This site asks a binder to solve two problems at once. Aromatic rings and small aliphatic side chains offer greasy contact, but acidic residues sit among them, so a surface greasy enough for the first can leave the second without partners. The target is a DUF1090 family protein from Telluria group, and the binder is a minibinder that lays two helices against it. No one has measured binding for anything described here: the structures and the outcomes are all computed.

The target sequence: MMQMKTLAVLACFMASGTTQASSATPKDVQAFIRNANACEHFAGEFDGSLSEKRQREIERSVVKHCQAAQKQLEQLSAKYKNDPRVSEIIRAQTNDSVTSFR
The starting binder: NKSIYILKVIRIMFRKILKKMKNAKKGGKGGKKGTIKEMKKKAEKLLKYAEKKKSKLKEDSDEYKKFSEMIKEMKEDFKEVLKELEN

Computed backbone of the complex, before any changes:
């Protein structure tokens, strides 16, 4: 068990920078985070019991958010390449659904 | 272009399903057999969905080839996960 006991460390490291996304994070990176999270969310919603209409709606949402997140990831990685703090936030908020949608 | 986006959607959805199956086996969640059965059914339905999409494409198209390759990969991954779960 990791020690959440190193309290100061836990606030920054355990949260994977989620808290940082709200206050110290540039607005364009915040928009990326929203799309990345939506991409992950909708990719997990597929269910064989849903109507075909609902399945198509989920597919459209995945395409919308994952495509947007991928374009933002490319642009923001270049924009903040010389800013290690912001680059780490971008990396930490990038999920498997975004990177696999290529 | 629309076919390639659907291909990408199917791929990431399938990856998440297989990941959930593996986590249900390994996770401290007690390896719920009901969850694994549910995810197996979802994976099978998604494979059928992918085959249906492929069947509507021209057999000599680049899209058909890409779907064929994706479906082959999906089947191989699915078989590997099922084998891991049974042993």
């Amino acid at each position: 068990m990791m020690q959440m006991k190193t309290l100061a460390v836990l606030a920054c490291f355990m949260a994977s920078g989620t808290t940082q996304a709200s206050s110290a994070t540039p607005k364009d990176v915040q928009a990326f985070i929203r799309n990345a999270n939506a991409c992950e969310h909708f990719a997990g919603e597929f269910d064989g019991s849903l109507s075909e209409k609902r399945q198509r709606e989920i597919e459209r949402s995945v395409v919308k958010h994952c495509q947007a997140a991928q374009k933002q990831l490319e642009q923001l990685s270049a924009k903040y390449k010389n800013d290690p703090r912001v680059s780490e936030i971008i990396r930490a908020q990038t999920n498997d659904s975004v990177t696999s949608f290529r | 272009n629309k076919s390639i986006y659907i291909l990408k959607v199917i791929r990431i959805m399938f990856r998440k399903i297989l990941k959930k199956m593996k986590n249900a086996k390994k996770g401290g969640k007690g390896g719920k057999k009901g969850t694994i059965k549910e995810m197996k059914k979802k994976a099978e339905k998604l494979l059928k969905y992918a085959e249906k999409k492929k069947s509507k494409l021209k057999e000599d198209s680049d899209e058909y080839k890409k779907f064929s390759e994706m479906i082959k990969e999906m089947k191989e991954d699915f078989k590997e996960v099922l084998k891991e779960l049974e042993n």

On the target, Phe46 and Phe101 supply the rings, Ala43, Val62 and Val63 the small greasy surface, and Glu40, Glu52, Glu59, Asp47 and Asp96 the negative charge. The starting binder is our first reference.

The first mutant has tyrosine in place of Ile12, arginine in place of Lys45 and phenylalanine in place of Tyr49. In the reference, helix 1's Ile12 touches the target's Ala43, Ser100 and Phe101. On helix 2, Lys45 lies on Gly48, and Tyr49 contacts and hydrogen-bonds Glu59. Evaluated together, these changes give a binder predicted to bind more weakly than the reference. The new side chains have no reliable placement; perhaps tyrosine is too large for the small surface near Ala43. The reference stays.

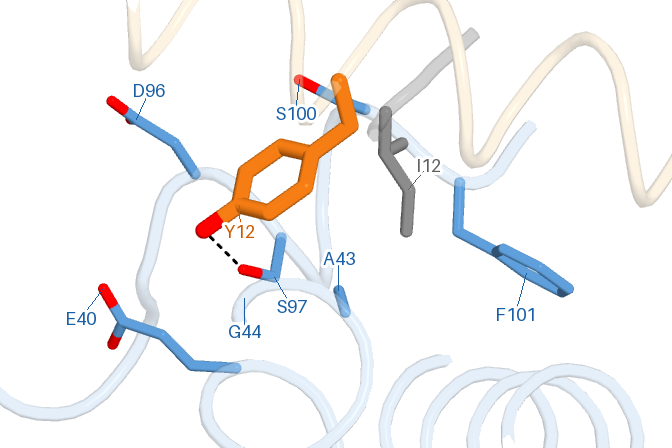
Tyrosine in place of Ile12, old side chain gray and new one orange, with target residues including Ala43, Ser100 and Phe101 in blue. Each close-up shows one of several predicted models, with close polar atoms joined by dashes; the discussion ignores those that don't recur across predictions.

Next, phenylalanine in place of Tyr49, alone. This removes the hydroxyl from a side chain that hydrogen-bonds the target's Glu59. The change is likely a wash. Phe49 now meets the target's Phe46, Gly48 and Gln55, and binder Ile6 picks up Glu59, while binder Leu46 leaves Phe46 and binder Lys52 loses its salt bridge with Glu52. Gains and losses plausibly cancel. The reference stays.

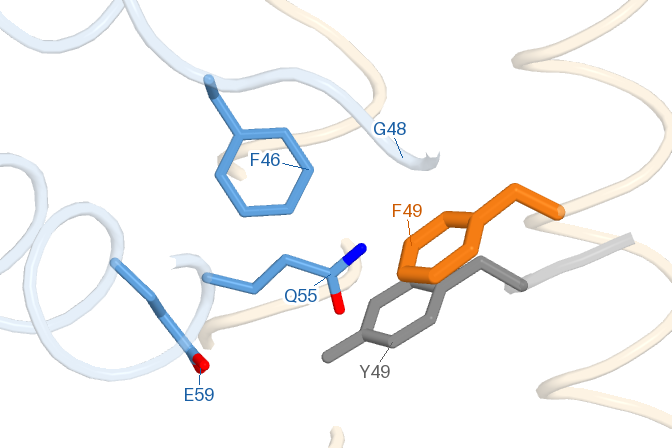
Phenylalanine in place of Tyr49, with the target's Phe46, Gly48, Gln55 and Glu59.

The third mutant carries glutamate in place of Lys8, phenylalanine in place of Met13 and glutamate in place of Lys45. Lys8 touches the target's Phe101 and Arg102, Met13 touches Phe46, and Lys45 touches Gly48. This variant is predicted to be no different from the reference in binding. Its contacts are unresolved, so they can't explain the tie; a glutamate near Arg102 is at least plausible by charge. Nothing is carried forward.

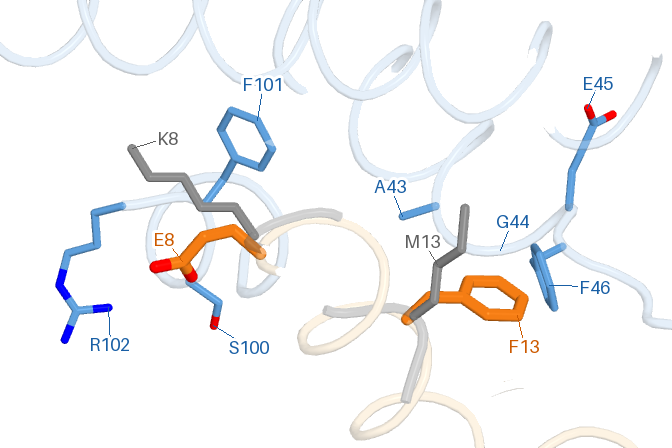
Phenylalanine in place of Met13 and glutamate in place of Lys8, with target residues including Phe46, Phe101 and Arg102.

Now leucine in place of Lys8, valine in place of Met13 and threonine in place of Arg15. Arg15, on helix 1, has a salt bridge with the target's Asp96 and a hydrogen bond to Ser100; the other two keep the contacts just described. Once these changes are introduced, the binder is expected to be neither tighter nor weaker. The new contacts are uncertain, and the tie suggests that Arg15's charge is not indispensable in this setting. The reference stands.

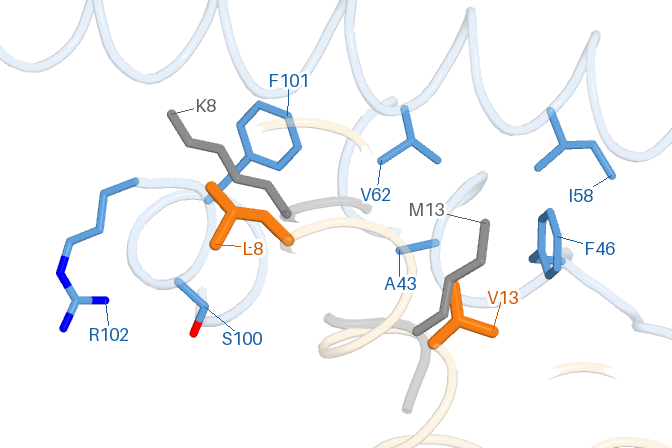
Valine in place of Met13 and leucine in place of Lys8, with target residues including Phe46, Phe101 and Arg102.

Next come leucine in place of Val9, isoleucine in place of Lys16 and proline in place of Lys42. Val9 touches the target's Glu59, Val62 and Phe101. Lys16 forms a salt bridge with Glu40 and lies on Ala43 and Gly44, while Lys42, on helix 2, lies on Asp47. Evaluated as a set, the changes give a binder predicted to bind more weakly than the reference. No new contact can be trusted, but proline generally disrupts a helix, which may contribute. The set is dropped.

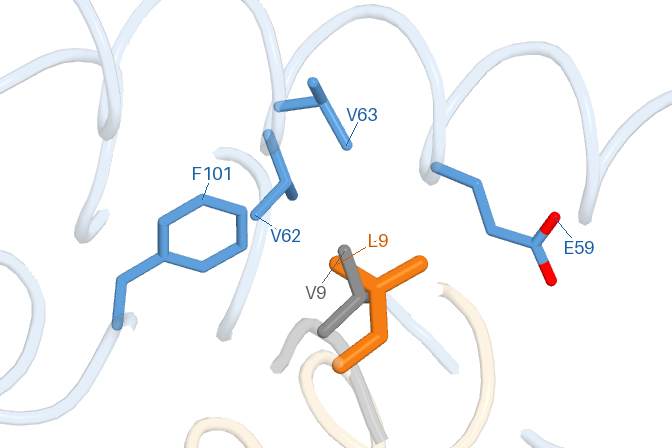
Leucine in place of Val9, with the target's Glu59, Val62, Val63 and Phe101.

This mutant has tyrosine in place of Val9, asparagine in place of Ile12 and histidine in place of Lys16. All three sit on helix 1, where Val9 and Ile12 share the target's Phe101 and Lys16 pairs with Glu40. The combination is likely a setback. The model leaves the replacements unplaced; asparagine's polarity may suit Phe101 poorly, though the three effects can't be separated. The reference is unchanged.

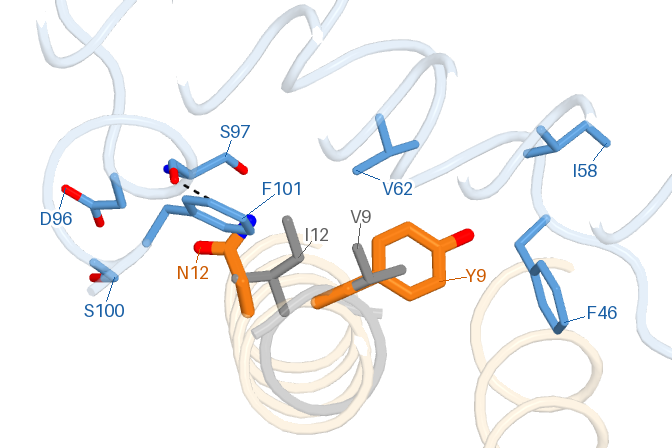
Tyrosine in place of Val9 and asparagine in place of Ile12, with target residues including Val62, Ser100 and Phe101.

Here we have histidine in place of Arg15, leucine in place of Lys16 and glutamine in place of Tyr49. The old residues reach the target's Asp96 and Ser100, then Glu40, Ala43 and Gly44, then Glu59. This variant is predicted to be a weaker binder than the reference. Its contacts are not resolved. One possible reason is that leucine cannot pair with Glu40, but no single change can be blamed. We keep the reference.

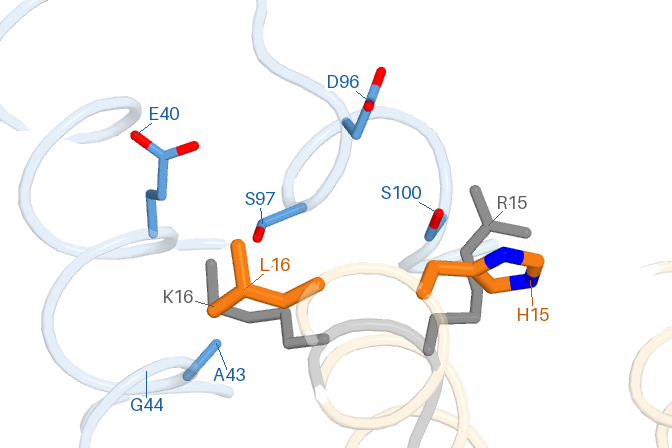
Leucine in place of Lys16 and histidine in place of Arg15, with target residues including Glu40, Ala43, Asp96 and Ser100.

A single change follows: histidine in place of Leu46, a helix 2 residue that rests on the target's Phe46. Once it is introduced, the binder is predicted to become neither tighter nor weaker. Histidine's contacts are unclear, but it is itself aromatic, so it may still be compatible with a phenylalanine neighbor. The reference stays.

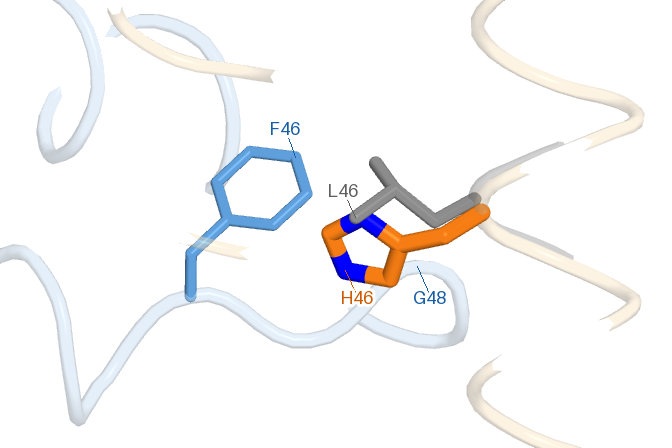
Histidine in place of Leu46, with the target's Phe46 and Gly48.

Next, threonine in place of Val9, arginine in place of Lys45 and phenylalanine in place of Tyr49. The old residues touch, in turn, the target's Glu59, Val62 and Phe101; Gly48; and Glu59 again. Evaluated together, they give a binder predicted to bind as strongly as the reference. The poses are unsettled, but threonine is close to valine in size, which may be why it is tolerated. The first mutant shared the other two changes, so its deficit points toward Tyr12, without proving it. The reference stays.

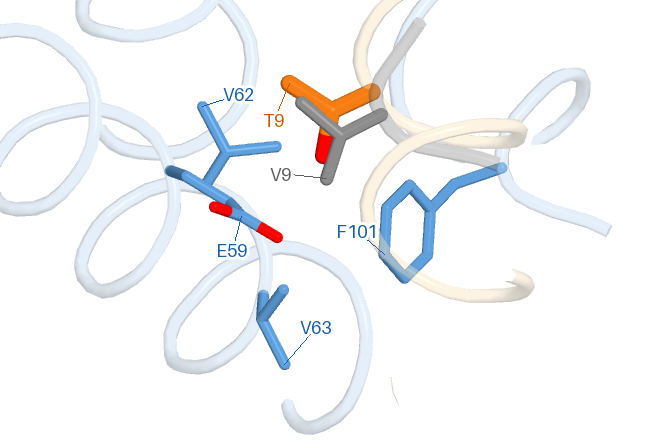
Threonine in place of Val9, with the target's Glu59, Val62, Val63 and Phe101.

Now glutamate in place of Val9, phenylalanine in place of Arg15 and tryptophan in place of Lys42. Val9 adjoins the target's Glu59, Arg15 pairs with Asp96, and Lys42 lies on Asp47. The set is likely a setback. No replacement has a dependable position, but a glutamate near Glu59 would probably meet repulsion. The reference remains.

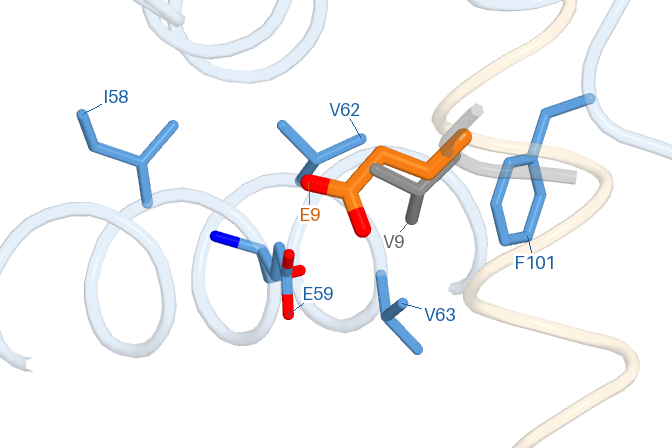
Glutamate in place of Val9, with target residues including Glu59, Val62 and Phe101.

This mutant has methionine in place of Leu7, arginine in place of Glu44 and histidine in place of Tyr49. Leu7 and Glu44 have no lasting contact with the target; Tyr49 contacts and hydrogen-bonds Glu59. The variant is predicted to be a stronger binder than the reference. Met7 and Arg44 still lack lasting contacts, whereas His49 lies on the target's Phe46 and hydrogen-bonds Gln55 and Glu59. A polar aromatic ring plausibly serves both kinds of neighbor, though the three changes were not separated. All three carry forward in a new reference.

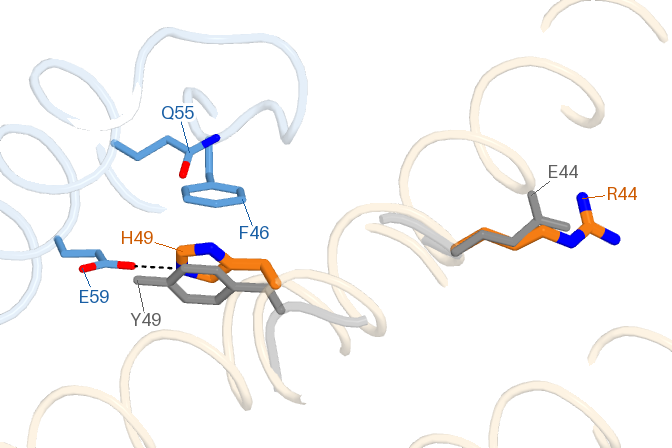
Histidine in place of Tyr49 and arginine in place of Glu44, with the target's Phe46, Gln55 and Glu59.

On that reference, we take asparagine in place of Met13, arginine in place of Lys16, serine in place of Lys42 and methionine in place of His49. Met13 touches the target's Ala43 and Phe46; Lys16 and Lys42 form salt bridges with Glu40 and Asp47; His49 keeps the contacts just gained. Once the changes are introduced, the binder is expected to become weaker. The new contacts remain undefined. Losing Lys42's charge beside Asp47 may matter, but so may the other changes. The reference holds.

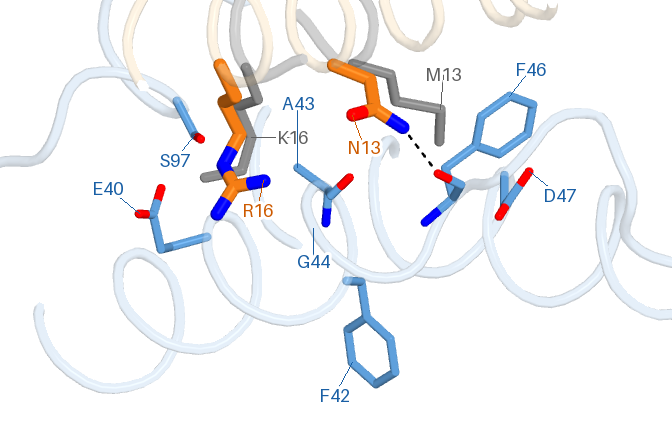
Arginine in place of Lys16 and asparagine in place of Met13, with target residues including Glu40, Ala43 and Phe46.

Another set: isoleucine in place of Lys8, histidine in place of Val9, valine in place of Ile12 and methionine in place of Lys52. The first three positions all touch the target's Phe101, and Lys52 has a salt bridge with Glu52. Evaluated together, they give a binder predicted to bind far more weakly than the reference. With no firm pose, the size of the drop is unexplained; the lost charge at position 52 is one candidate. None of this is kept.

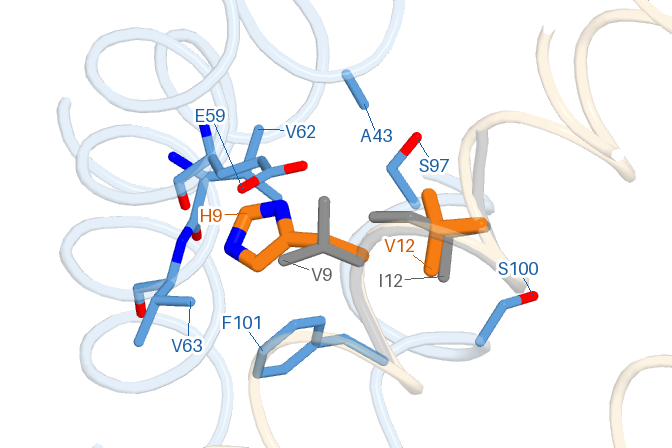
Valine in place of Ile12 and histidine in place of Val9, with target residues including Ala43, Val62 and Phe101.

Next, a lone change: glutamine in place of Tyr5, near the start of helix 1. Tyr5 touches the target's Val63 and Gln67 and hydrogen-bonds Gln67. The change is likely a large improvement. Gln5 keeps only Val63, so the contact list doesn't account for the gain; perhaps tyrosine is simply too bulky here. Gln5 joins the reference.

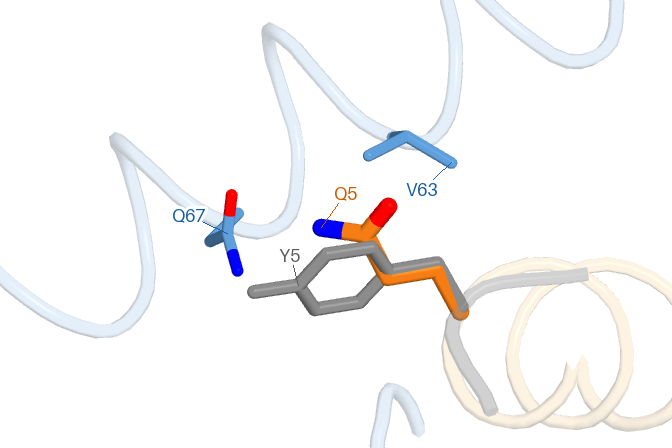
Glutamine in place of Tyr5, with the target's Val63 and Gln67.

At the same position, leucine in place of Gln5 tests a greasy side chain where glutamine touches the target's Val63. The variant is predicted to be no different from the reference in binding. Leu5 touches Val63 and adds Phe101. Since glutamine and leucine tie, relief from tyrosine's bulk seems a better explanation than polarity. Gln5 stays.

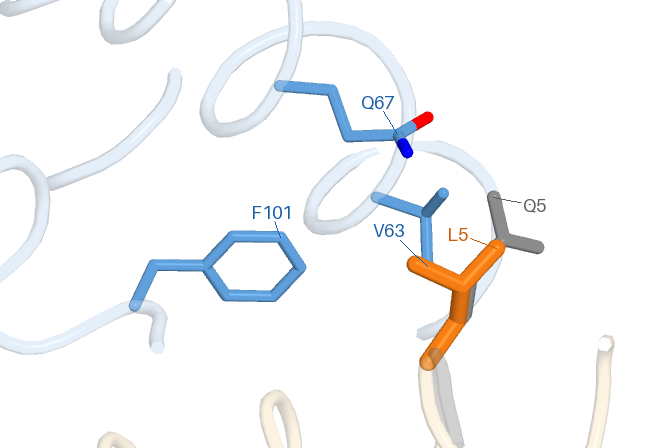
Leucine in place of Gln5, with the target's Val63, Gln67 and Phe101.

This mutant has alanine in place of Lys8, glutamine in place of Arg15 and alanine in place of Lys16. Lys8 touches the target's Phe101 and Arg102; Arg15 and Lys16 form salt bridges with Asp96 and Glu40. Once these are introduced, the binder is predicted to become weaker. Ala8 keeps both its neighbors, but Gln15 and Ala16 make only slight contact, and binder Lys52 loses its salt bridge with Glu52. The lost charge pairs may explain the drop. The reference stays.

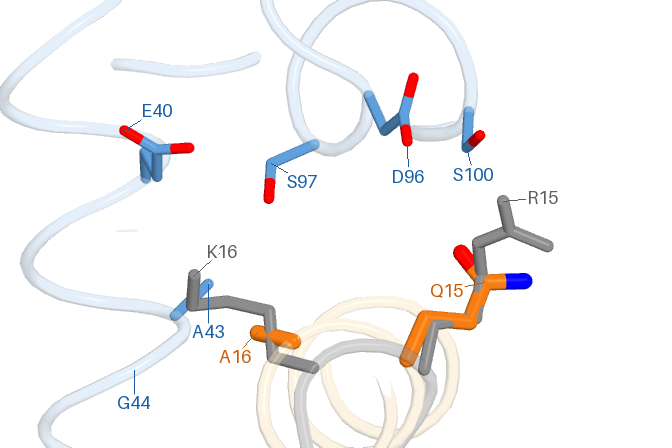
Alanine in place of Lys16 and glutamine in place of Arg15, with target residues including Glu40, Ala43, Asp96 and Ser100.

Alanine in place of Lys8 returns, now with arginine in place of Lys20 and asparagine in place of Lys53. Lys20 grazes the target's Gly44, and Lys53 grazes Glu59. Evaluated together, they give a binder predicted to bind more strongly than the reference. Ala8 still touches Phe101 and Arg102, Arg20 still grazes Gly44, and Asn53 has no lasting contact. Removing a positive charge beside Arg102 may help, though the credit is shared. All three changes carry forward.

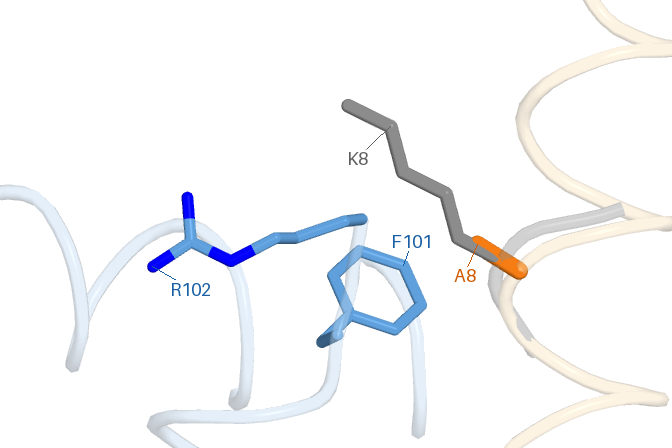
Alanine in place of Lys8, with the target's Phe101 and Arg102.

Now asparagine in place of Ala8, glutamate in place of Lys42 and methionine in place of Leu46. Ala8 touches the target's Phe101 and Arg102, Lys42 lightly meets Phe46 and Asp47, and Leu46 rests on Phe46. The set is likely a severe setback. Asn8 and Met46 keep their neighbors. Glu42 hydrogen-bonds the backbone of Gly48 but brings like charge close to Asp47, a plausible cost, and His49 loses Phe46. The reference stays.

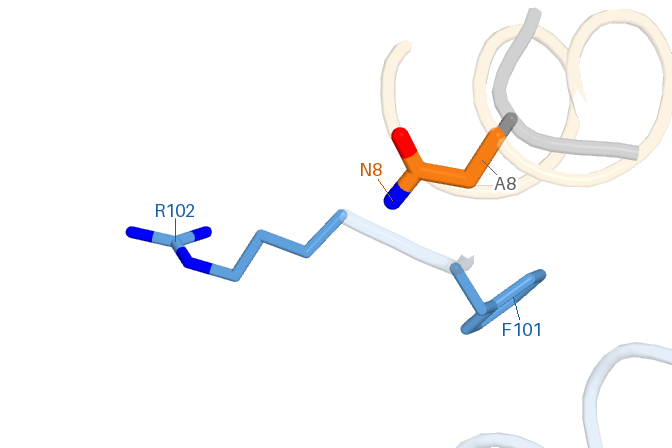
Asparagine in place of Ala8, with the target's Phe101 and Arg102.

Finally, methionine in place of Ile6, alanine in place of Ile12, alanine in place of Lys16 and serine in place of Lys45. Ile6 grazes the target's Glu59, Ile12 touches Ala43, Ser100 and Phe101, Lys16 pairs with Glu40, and Lys45 touches Phe46 and Gly48 and hydrogen-bonds Ser49. This variant is predicted to be a stronger binder than the reference. Met6 rests on Glu59, Ala16 on Ala43, and Ala12 on Ser97 and Phe101, with a backbone hydrogen bond to Ser97. Ser45 hydrogen-bonds the backbone of Gly48, and binder Lys19 now reaches Glu40. Small alanines plausibly suit this close surface. All four changes carry forward.

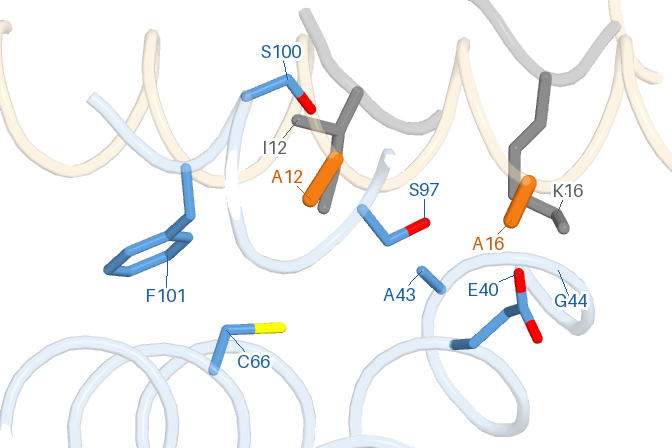
Alanine in place of Ile12 and alanine in place of Lys16, with target residues including Glu40, Ala43, Ser97 and Phe101.

That last mutant is the overall best, predicted to bind far more strongly than the starting design.

The final binder: NKSIQMMAVIRAMFRAILKRMKNAKKGGKGGKKGTIKEMKKKARSLLKHAEKNKSKLKEDSDEYKKFSEMIKEMKEDFKEVLKELEN

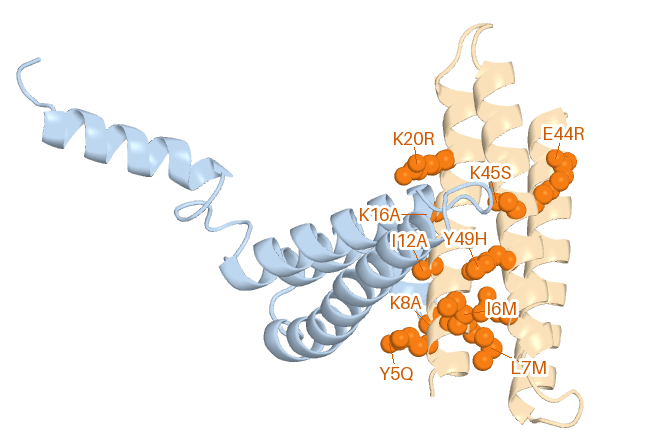
The whole final complex, target pale blue and binder pale orange, with the side chains that differ from the start shown as orange spheres.

So what does this target want? The predictions favor a helix 1 that is modest in size where it meets the target. Position 5 gives the clearest lesson: avoid tyrosine, while glutamine and leucine serve equally well. Alanine at 8 and 12 appears in improved sets, and valine at 9 is never bettered, though threonine is tolerated in one set. At 13, methionine covers Ala43, Phe46 and Glu59; phenylalanine and valine pass in mixed sets, while asparagine appears only in a losing one.

Charge matters in places. Lys19 and Arg20 form salt bridges with the target's Glu40 and Glu45 in the final model. That may be why alanine at 16 can succeed there, having appeared earlier in a weaker set. Arginine at 15 is a reasonable choice near Asp96, not a proven necessity.

On helix 2, the predictions favor keeping lysine at 42 beside Asp47: proline, tryptophan, serine and glutamate all appear in weaker sets. Histidine at 49 suits Phe46 and Glu59, and serine at 45 can reach the backbone of Gly48. Leucine at 46 covers Phe46, though histidine ties with it. Above all, avoid bulk against the small surface and negative charge beside the target's acids, remembering that most of these changes were judged in company.